The target is a DUF3024 domain-containing protein from Gammaproteobacteria.

Target sequence: MVNRGALMLRYSQVAVDWLNKVDPVPTSELTVESVNEERTVYLVSNEVADSPDSVMAWVKLNHLVLFEGELFQWYVDESLWPKKRNWALFQEWFTIECHSVVEDTMIGHPIIDDDA

Starting minibinder sequence: SKAEEIKERAGEVAERIDETIKGFEEDELTFKYTKAKLKKILSSAENMKSQIEGGGFKPEELSAEEKLVVYNEMKKLIAKAESALAELEAAEQ

Predicted complex (target, then binder):
Amino acid sequence: MVNRGALMLRYSQVAVDWLNKVDPVPTSELTVESVNEERTVYLVSNEVADSPDSVMAWVKLNHLVLFEGELFQWYVDESLWPKKRNWALFQEWFTIECHSVVEDTMIGHPIIDDDA
Amino acid sequence: SKAEEIKERAGEVAERIDETIKGFEEDELTFKYTKAKLKKILSSAENMKSQIEGGGFKPEELSAEEKLVVYNEMKKLIAKAESALAELEAAEQ
């Protein structure tokens, strides 16, 4: 067990509708199911992952960075982004999922930050 | 006919695969977007192929000959989407 929690953002139908609306190469439409099949896992401290209240407080404090990070992963063209990226819209788009127990099965091989 | 409509749509989707990969290669489309779109295309084509294999179409919707045509078009689309996903994953590395 590692000293981290795993946080994920579950996309709502409102968020998926936006992805499809601004799609520059429209084909088969994305669904809530298909979008949520593979998501970024954010490692957070044990203190953040300790309770629903601590998770919510941390996400609220960091919601702009999280929101813009998610948008950038989909579209680098910022003209496609929602203009107001406030907490209310964040909560419409995302349900917060956090797990406080994370097991690292790579025993003896510490996690490496692979940013160059 | 319904089979000709499906074949024409499959051709349009195949062109969109090319456009999507080109957009990714030109840094206009992100890796996440490109992967998500290609996987959705693959899933849709596989679902259609599975429906034909499982007898999911009534004879009045698609005749036996029409089912074979659509089946082969789906196989081609699946192969194209799989090749594009492999190219995408190789570019990630």
């Amino acid at each position: 067990m590692v000293n981290r929690g795993a946080l994920m953002l579950r996309y709502s139908q409102v968020a998926v509708d936006w992805l499809n609306k601004v799609d520059p190469v429209p084909t088969s439409e994305l669904t809530v199911e298909s979008v949520n099949e593979e998501r970024t896992v954010y490692l957070v401290s044990n203190e953040v992952a300790d309770s629903p209240d601590s998770v919510m407080a941390w996400v609220k404090l960091n919601h702009l960075v999280l929101f813009e990070g998610e948008l950038f992963q989909w579209y680098v063209d910022e003209s496609l982004w929602p203009k107001k990226r406030n907490w209310a819209l964040f909560q419409e788009w995302f349900t917060i999922e956090c797990h406080s127990v994370v097991e690292d099965t790579m025993i003896g091989h510490p996690i490496i930050d692979d940013d160059a | 006919s319904k089979a000709e409509e499906i074949k024409e749509r499959a051709g349009e989707v195949a062109e969109r695969i090319d456009e999507t990969i080109k957009g990714f290669e030109e840094d206009e489309l992100t890796f996440k977007y490109t992967k998500a779109k290609l996987k959705k295309i693959l899933s849709s084509a596989e679902n259609m192929k599975s429906q034909i294999e499982g007898g999911g179409f009534k004879p009045e919707e698609l005749s036996a000959e029409e089912k074979l045509v659509v089946y082969n078009e789906m196989k081609k689309l699946i192969a194209k989407a799989e090749s594009a996903l492999a190219e995408l994953e190789a570019a990630e590395q």

All structures and binding effects described here are computed by a model, and none is measured.

## Variant 1: K32N

Q: Before I order K32N, is it predicted to hurt binding?

A: Yes, badly. In the starting design, K32 on the binder's second helix lies against the target's Q73 and W74. With asparagine there, the model cannot place the binder with confidence. Lysine's long hydrocarbon stem probably covers the tryptophan in a way that a short, polar amide cannot. The starting design remains the template, meaning the best design so far, on which the next swap is made.

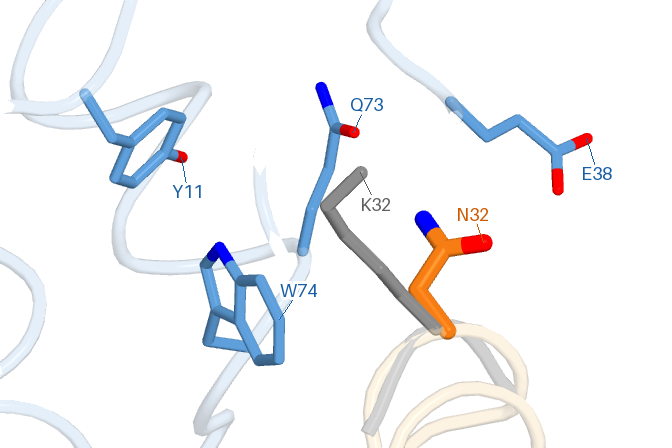
K32N laid onto the template's pose, with the old side chain gray, the new one orange, and target residues including E38, Q73 and W74 blue. These views use one predicted model apiece and draw its polar contacts as dashes; the discussion ignores those that don't recur across predictions.

## Variant 2: K35E

Q: Rank K35E against the template: which is expected to bind more strongly?

A: The template, by a wide margin. The binder's K35, also on helix 2, forms a salt bridge with the target's E38, whereas the variant has no reliable docked arrangement. Reversing the charge likely turns an attraction into a repulsion.

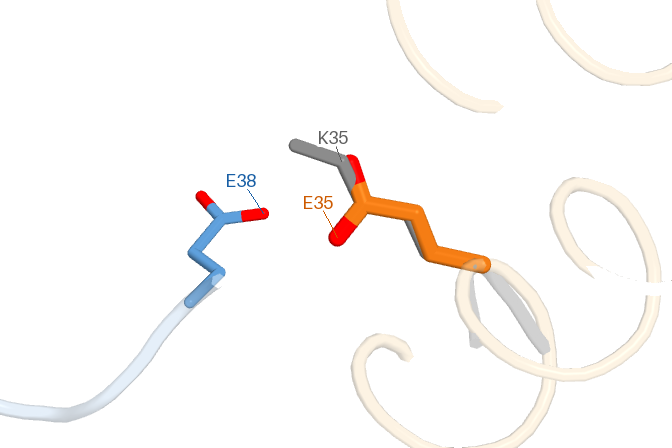
K35E laid onto the template's pose, beside target E38.

## Variant 3: R16K

Q: In which direction does R16K push predicted binding?

A: Upward. At this position on the binder's first helix, arginine and lysine both rest against the target's V25 and T27. Elsewhere, the binder's K40 picks up a contact with target S28, but the contacts offer no clear explanation for the gain. R16K is carried into the template.

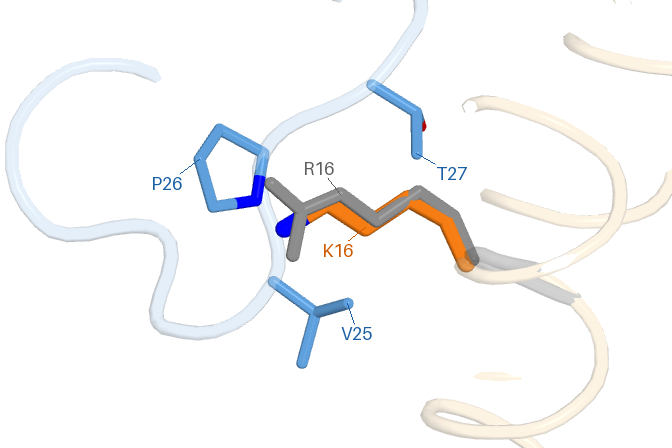
R16K beside target V25, P26 and T27.

## Variant 4: K16M

Q: Before K16M goes on the order sheet, should I expect it to hurt binding?

A: Yes, predicted binding suffers greatly. The binder's K16 touches both V25 and T27 of the target, while methionine keeps only T27. Methionine is similar in length but uncharged, so the loss may reflect the missing valine contact, the missing positive charge near an acidic target loop, or both. K16 stays.

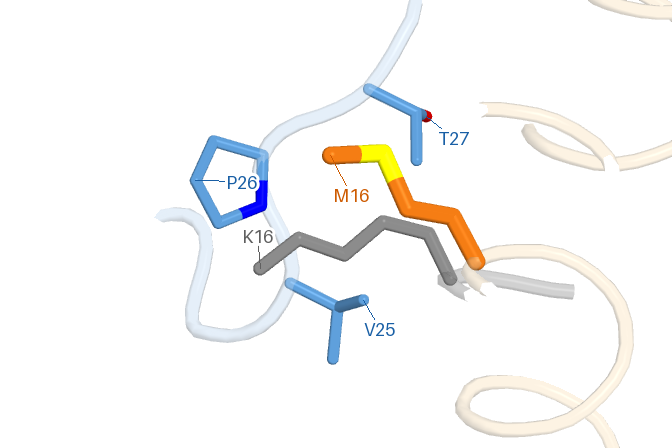
K16M with target V25, P26 and T27.

## Variant 5: K37R

Q: Between K37R and the template, which is the stronger binder in the model?

A: The template, by far. From helix 2, the binder's K37 makes a salt bridge to target D23, hydrogen-bonds to target T27 and the backbone of S28, and leans on target L30. Arginine yields no trustworthy complex. Since the charge is preserved, its broad, flat tip may simply fit this loop less well than lysine's compact amine.

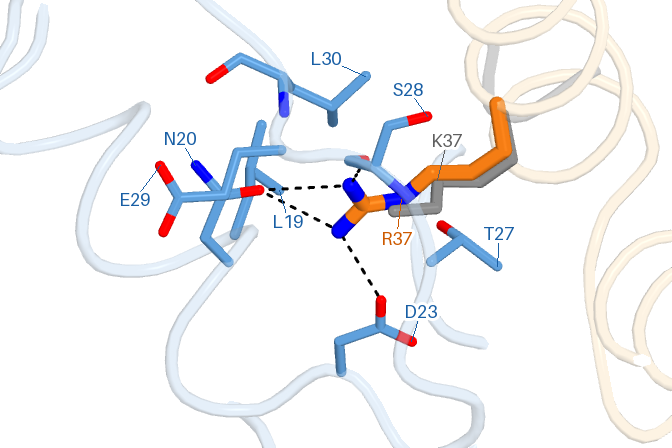
K37R among target residues including D23, T27, S28 and L30.

## Variant 6: Y33Q

Q: Which way does Y33Q move computed binding?

A: Sharply downward. The binder's Y33, on helix 2, nestles against the target's D23, P24, W74 and Y75, and hydrogen-bonds to D23 and the backbone of V25. With glutamine, the binder's placement becomes uncertain. Glutamine can form hydrogen bonds, but presumably cannot replace a ring that spans two separate stretches of the target. Y33 is kept.

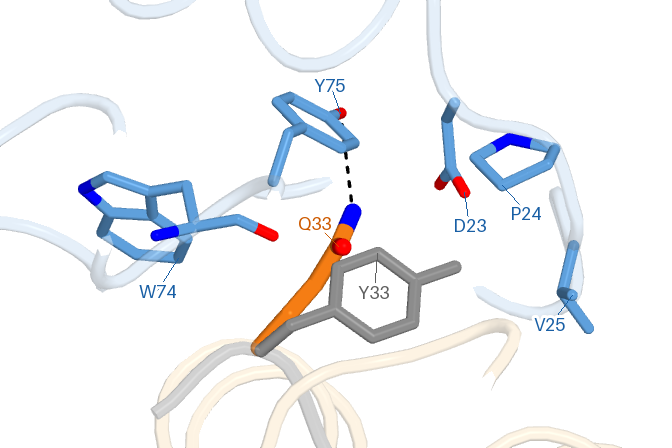
Y33Q with target D23, P24, V25, W74 and Y75.

## Variant 7: K40A

Q: If I order K40A, is binding predicted to suffer?

A: No, the swap is predicted to help. The binder's K40, on helix 2, lies against target S28 and E29. Alanine keeps only S28, while the binder's K37 gains packing against target D23. The lysine at position 40 makes no salt bridge despite the nearby glutamate, so trimming it may cost little and let the target loop settle against the helix. K40A joins R16K in the template.

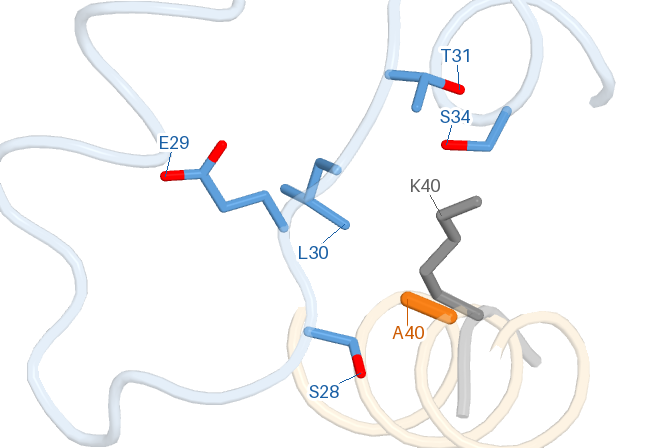
K40A near target residues including S28, E29 and L30.

## Variant 8: K16M

Q: With A40 now in place, how does K16M rank against the template in predicted binding?

A: The template appears much stronger. Methionine again holds target T27 and lets go of V25. This time the binder's E19 also loses target V25, and its K37 loses the hydrogen bond to target T27. Seeing the same outcome in two backgrounds strengthens the case that methionine suits this position poorly.

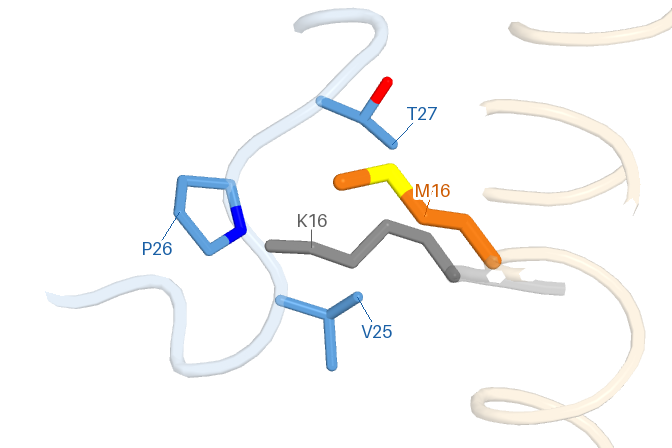
K16M in the A40 background, with target V25, P26 and T27.

## Variant 9: D27F

Q: In which direction does D27F shift modelled binding?

A: Steeply downward. The binder's D27 sits in the loop between its first two helices and only grazes target V76, as does phenylalanine. The binder's K37 loses its packing against target D23, which hardly explains so large a drop. Aspartate may help shape the binder's loop, and it stays in the template.

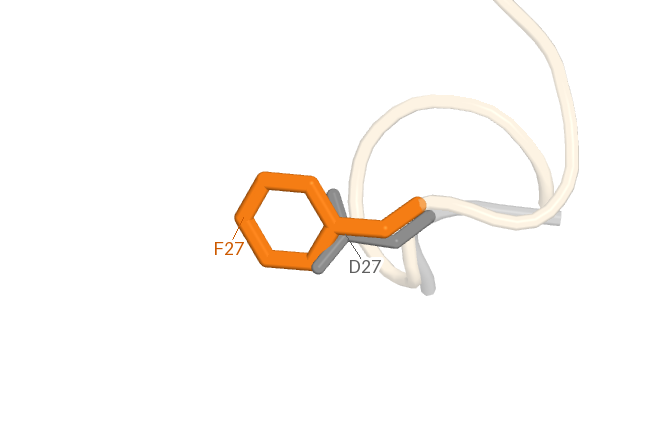
D27F, with no target residue close enough to be drawn.

## Variant 10: S44D

Q: Before I add S44D to the order, does the model say it hurts binding?

A: No, predicted binding improves. The binder's S44, further along helix 2, just brushes target S28. Aspartate reaches further, pressing against that serine and hydrogen-bonding to it. The new link seems to outweigh losses at the binder's K37, which gives up its hydrogen bond to target T27 and its packing against D23 and L30, though it keeps the salt bridge. The template now carries R16K, K40A and S44D.

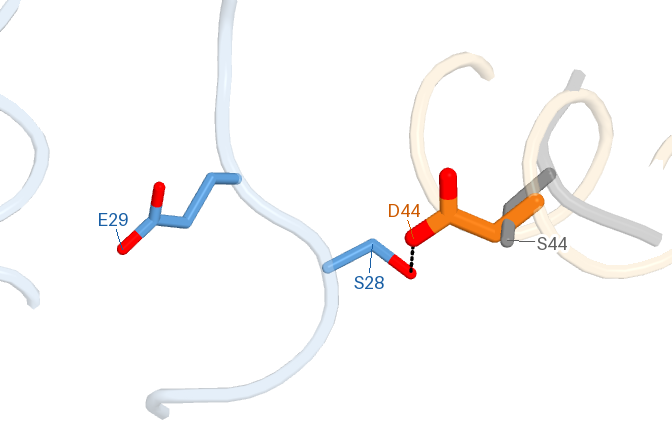
S44D beside target S28 and E29.

## Variant 11: Y33E

Q: Set Y33E beside the template: which is predicted to bind more tightly?

A: The template, by a long way. Glutamate still touches target W74 and Y75 and hydrogen-bonds to Y75, but it loses tyrosine's bonds to target D23 and V25 and puts a negative charge near D23. Other contacts rearrange: target V25 trades the binder's K16 and E19 for its E28 and L29. Charge repulsion probably adds to the cost of losing the ring.

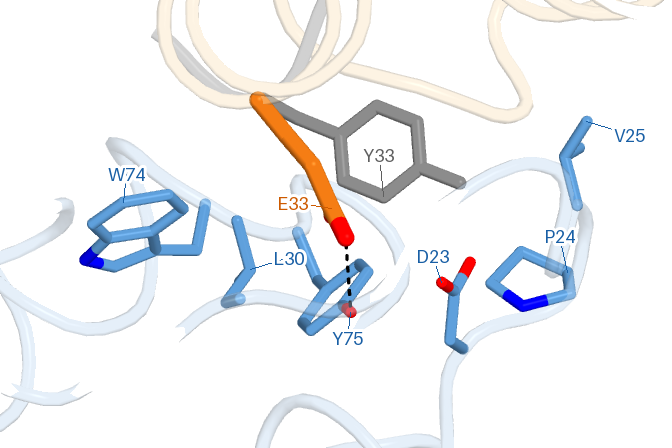
Y33E among target residues including D23, V25, W74 and Y75.

## Variant 12: Y33I

Q: Where does Y33I send predicted binding?

A: Far downward. Isoleucine sits against target L30, W74 and Y75, but makes neither of tyrosine's hydrogen bonds. The binder's K16 and E19 again lose target V25, and its A40 loses target S28. Hydrophobic contact alone is apparently not enough here, so the template keeps tyrosine, with both its ring and its hydroxyl.

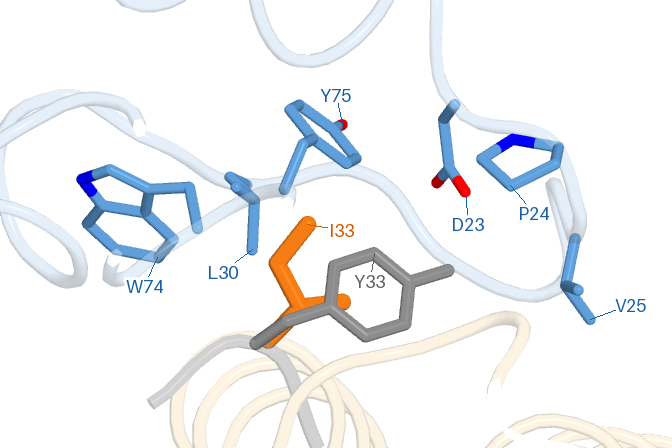
Y33I among target residues including D23, L30, W74 and Y75.

## Variant 13: T30K

Q: Before I commit to T30K, is it expected to weaken binding?

A: Yes, severely. The binder's loop residue T30 fits against target Q73 and W74 and hydrogen-bonds to the backbone of both. Lysine touches target F72, Q73 and V76 but makes neither bond, and the binder's D44 loses its packing against target S28. Threonine's short side chain likely pins the loop in a way that a long, flexible one cannot. T30 stays.

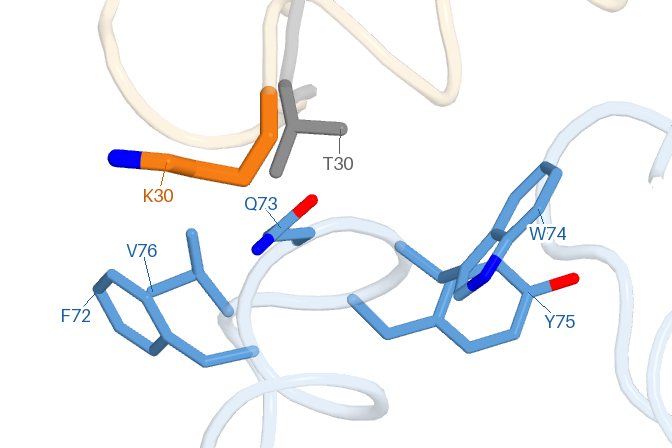
T30K with target F72, Q73, W74, Y75 and V76.

## Variant 14: E73A

Q: Which ranks higher for computed binding, E73A or the template?

A: Neither; they look equivalent. The binder's E73 is on helix 3, and neither it nor the alanine keeps up any contact with the target. That probably explains why removing this charge matters so little. The swap is not carried forward.

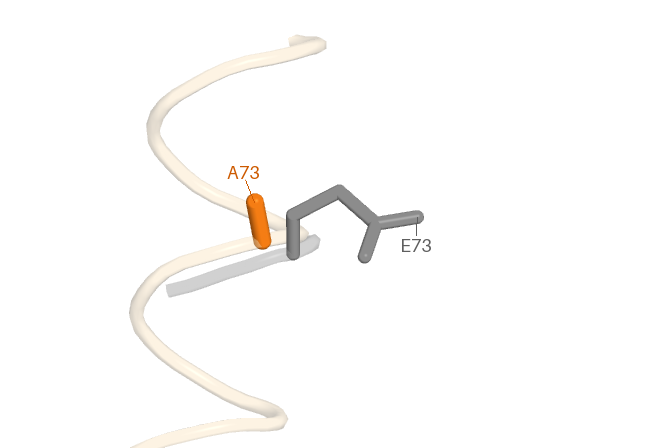
The binder's E73A swap, with no target residue near enough to show.

## Variant 15: K37L

Q: In which direction does K37L push expected binding?

A: Strongly downward. In this template, the binder's K37 retains its salt bridge to target D23 and its hydrogen bond to the backbone of target S28. Leucine's side chain can form neither, and the model settles on no convincing complex. Together with the arginine result, this suggests that the site needs both lysine's charge and its shape. K37 is kept.

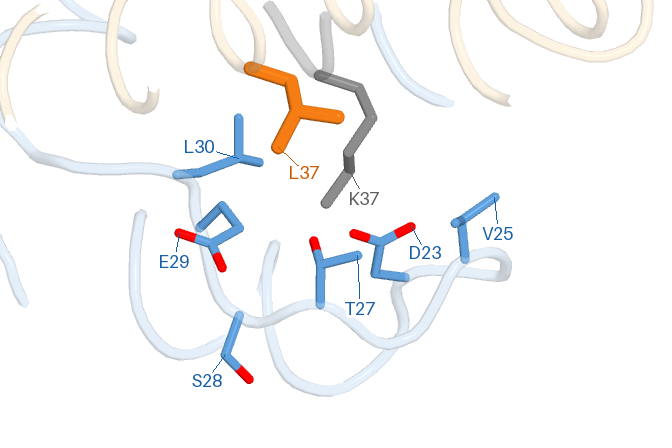
K37L among target residues including D23, T27, S28 and L30.

## Variant 16: D27H

Q: If D27H goes on the order sheet, is binding predicted to suffer?

A: No, the swap looks essentially neutral. Like the binder's D27, histidine only skims target V76. Any role in shaping the loop therefore seems not to require a negative charge. Phenylalanine may have fared worse because the position prefers a polar residue, though the contacts do not settle this. The template is unchanged.

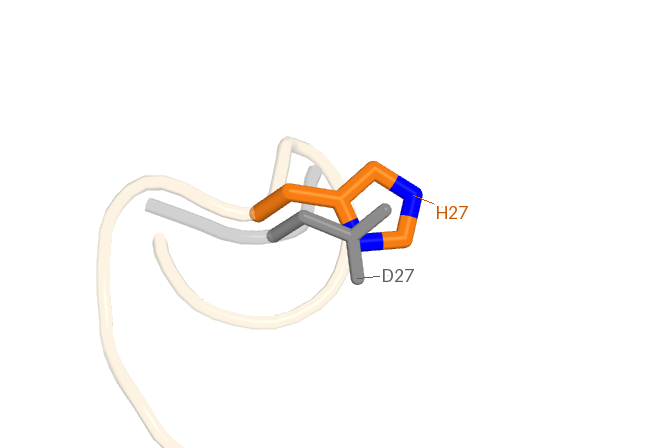
D27H, with no target residue within drawing range.

## Variant 17: K16R

Q: Rank K16R against the template: which is modelled as binding more strongly?

A: Neither; they come out about level. Arginine covers target V25 and T27 as lysine does, although the binder's K39 loses a salt bridge to target E37. This reverses the swap in variant 3, so lysine's earlier advantage seems to depend on the background. Either long, positive side chain appears workable here, and K16 remains.

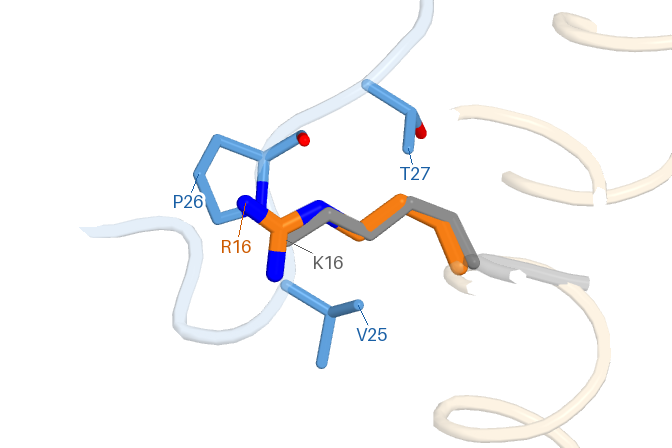
K16R beside target V25, P26 and T27.

## Variant 18: L29V

Q: Which way does L29V move predicted binding?

A: A long way down. The binder's loop residue L29 makes only glancing contact with target P24 and V25, and valine has no lasting contact at all. The binder's K37 regains contacts with target D23 and T27, but its T30 and Y33 both stop packing against target W74. Leucine may help position those neighbours in a way that the shorter, beta-branched valine cannot. L29 stays.

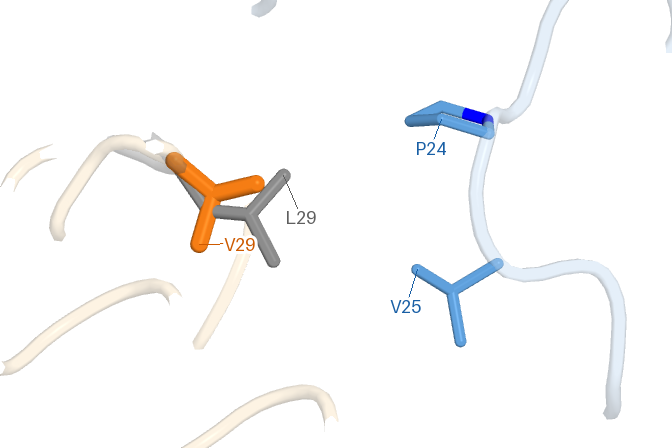
L29V near target P24 and V25.

## Variant 19: D44G

Q: Before I order D44G, is it predicted to hurt binding?

A: Yes, heavily. Glycine loses the hydrogen bond and packing that the binder's D44 makes with target S28. The binder's K39 also loses its salt bridge to target E37, while its K37 recovers packing against target D23. Glycine tends to loosen helices, which may compound the loss of the side chain. The template keeps D44.

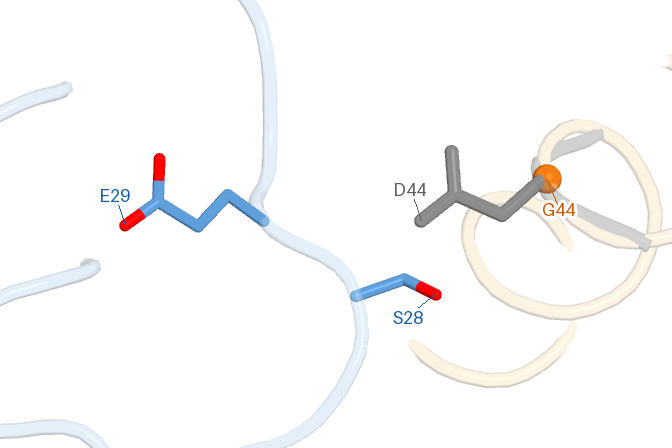
D44G beside target S28 and E29.

## What the predictions favor

The best design overall is variant 10, which combines R16K, K40A and S44D. Its interface is modelled with confidence, and it is predicted to bind far better than the starting design.

Final minibinder sequence: SKAEEIKERAGEVAEKIDETIKGFEEDELTFKYTKAKLKAILSDAENMKSQIEGGGFKPEELSAEEKLVVYNEMKKLIAKAESALAELEAAEQ

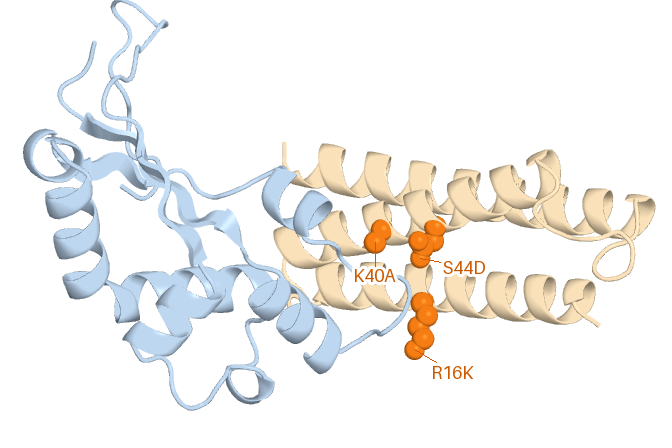
The whole final complex, with the target pale blue, the binder pale orange and the side chains that differ from the start shown as orange spheres.

The predictions favor a binder whose second helix and preceding loop join two patches of the target: the loop from D23 to S28, and the surface around Q73, W74 and Y75. At the centre, tyrosine at binder position 33 reaches both patches, and lysine at 37 pairs with target D23. Threonine at binder position 30 bonds to the target's backbone, lysine at 32 lies along target W74, and leucine at 29 appears to support this region indirectly.

Around that core, the favored design places binder lysines 35 and 39 opposite target E38 and E37. It has a long, positive side chain at binder position 16 against target V25 and T27, a small alanine at 40, and an aspartate at 44 that can hydrogen-bond to target S28.

On the binder, the predictions argue against acidic residues facing target D23 or E38, against replacing Y33 or K37 with residues that keep only part of their chemistry, and against shortening L29 or K32. Methionine at 16, phenylalanine at 27, lysine at 30 and glycine at 44 are also best avoided.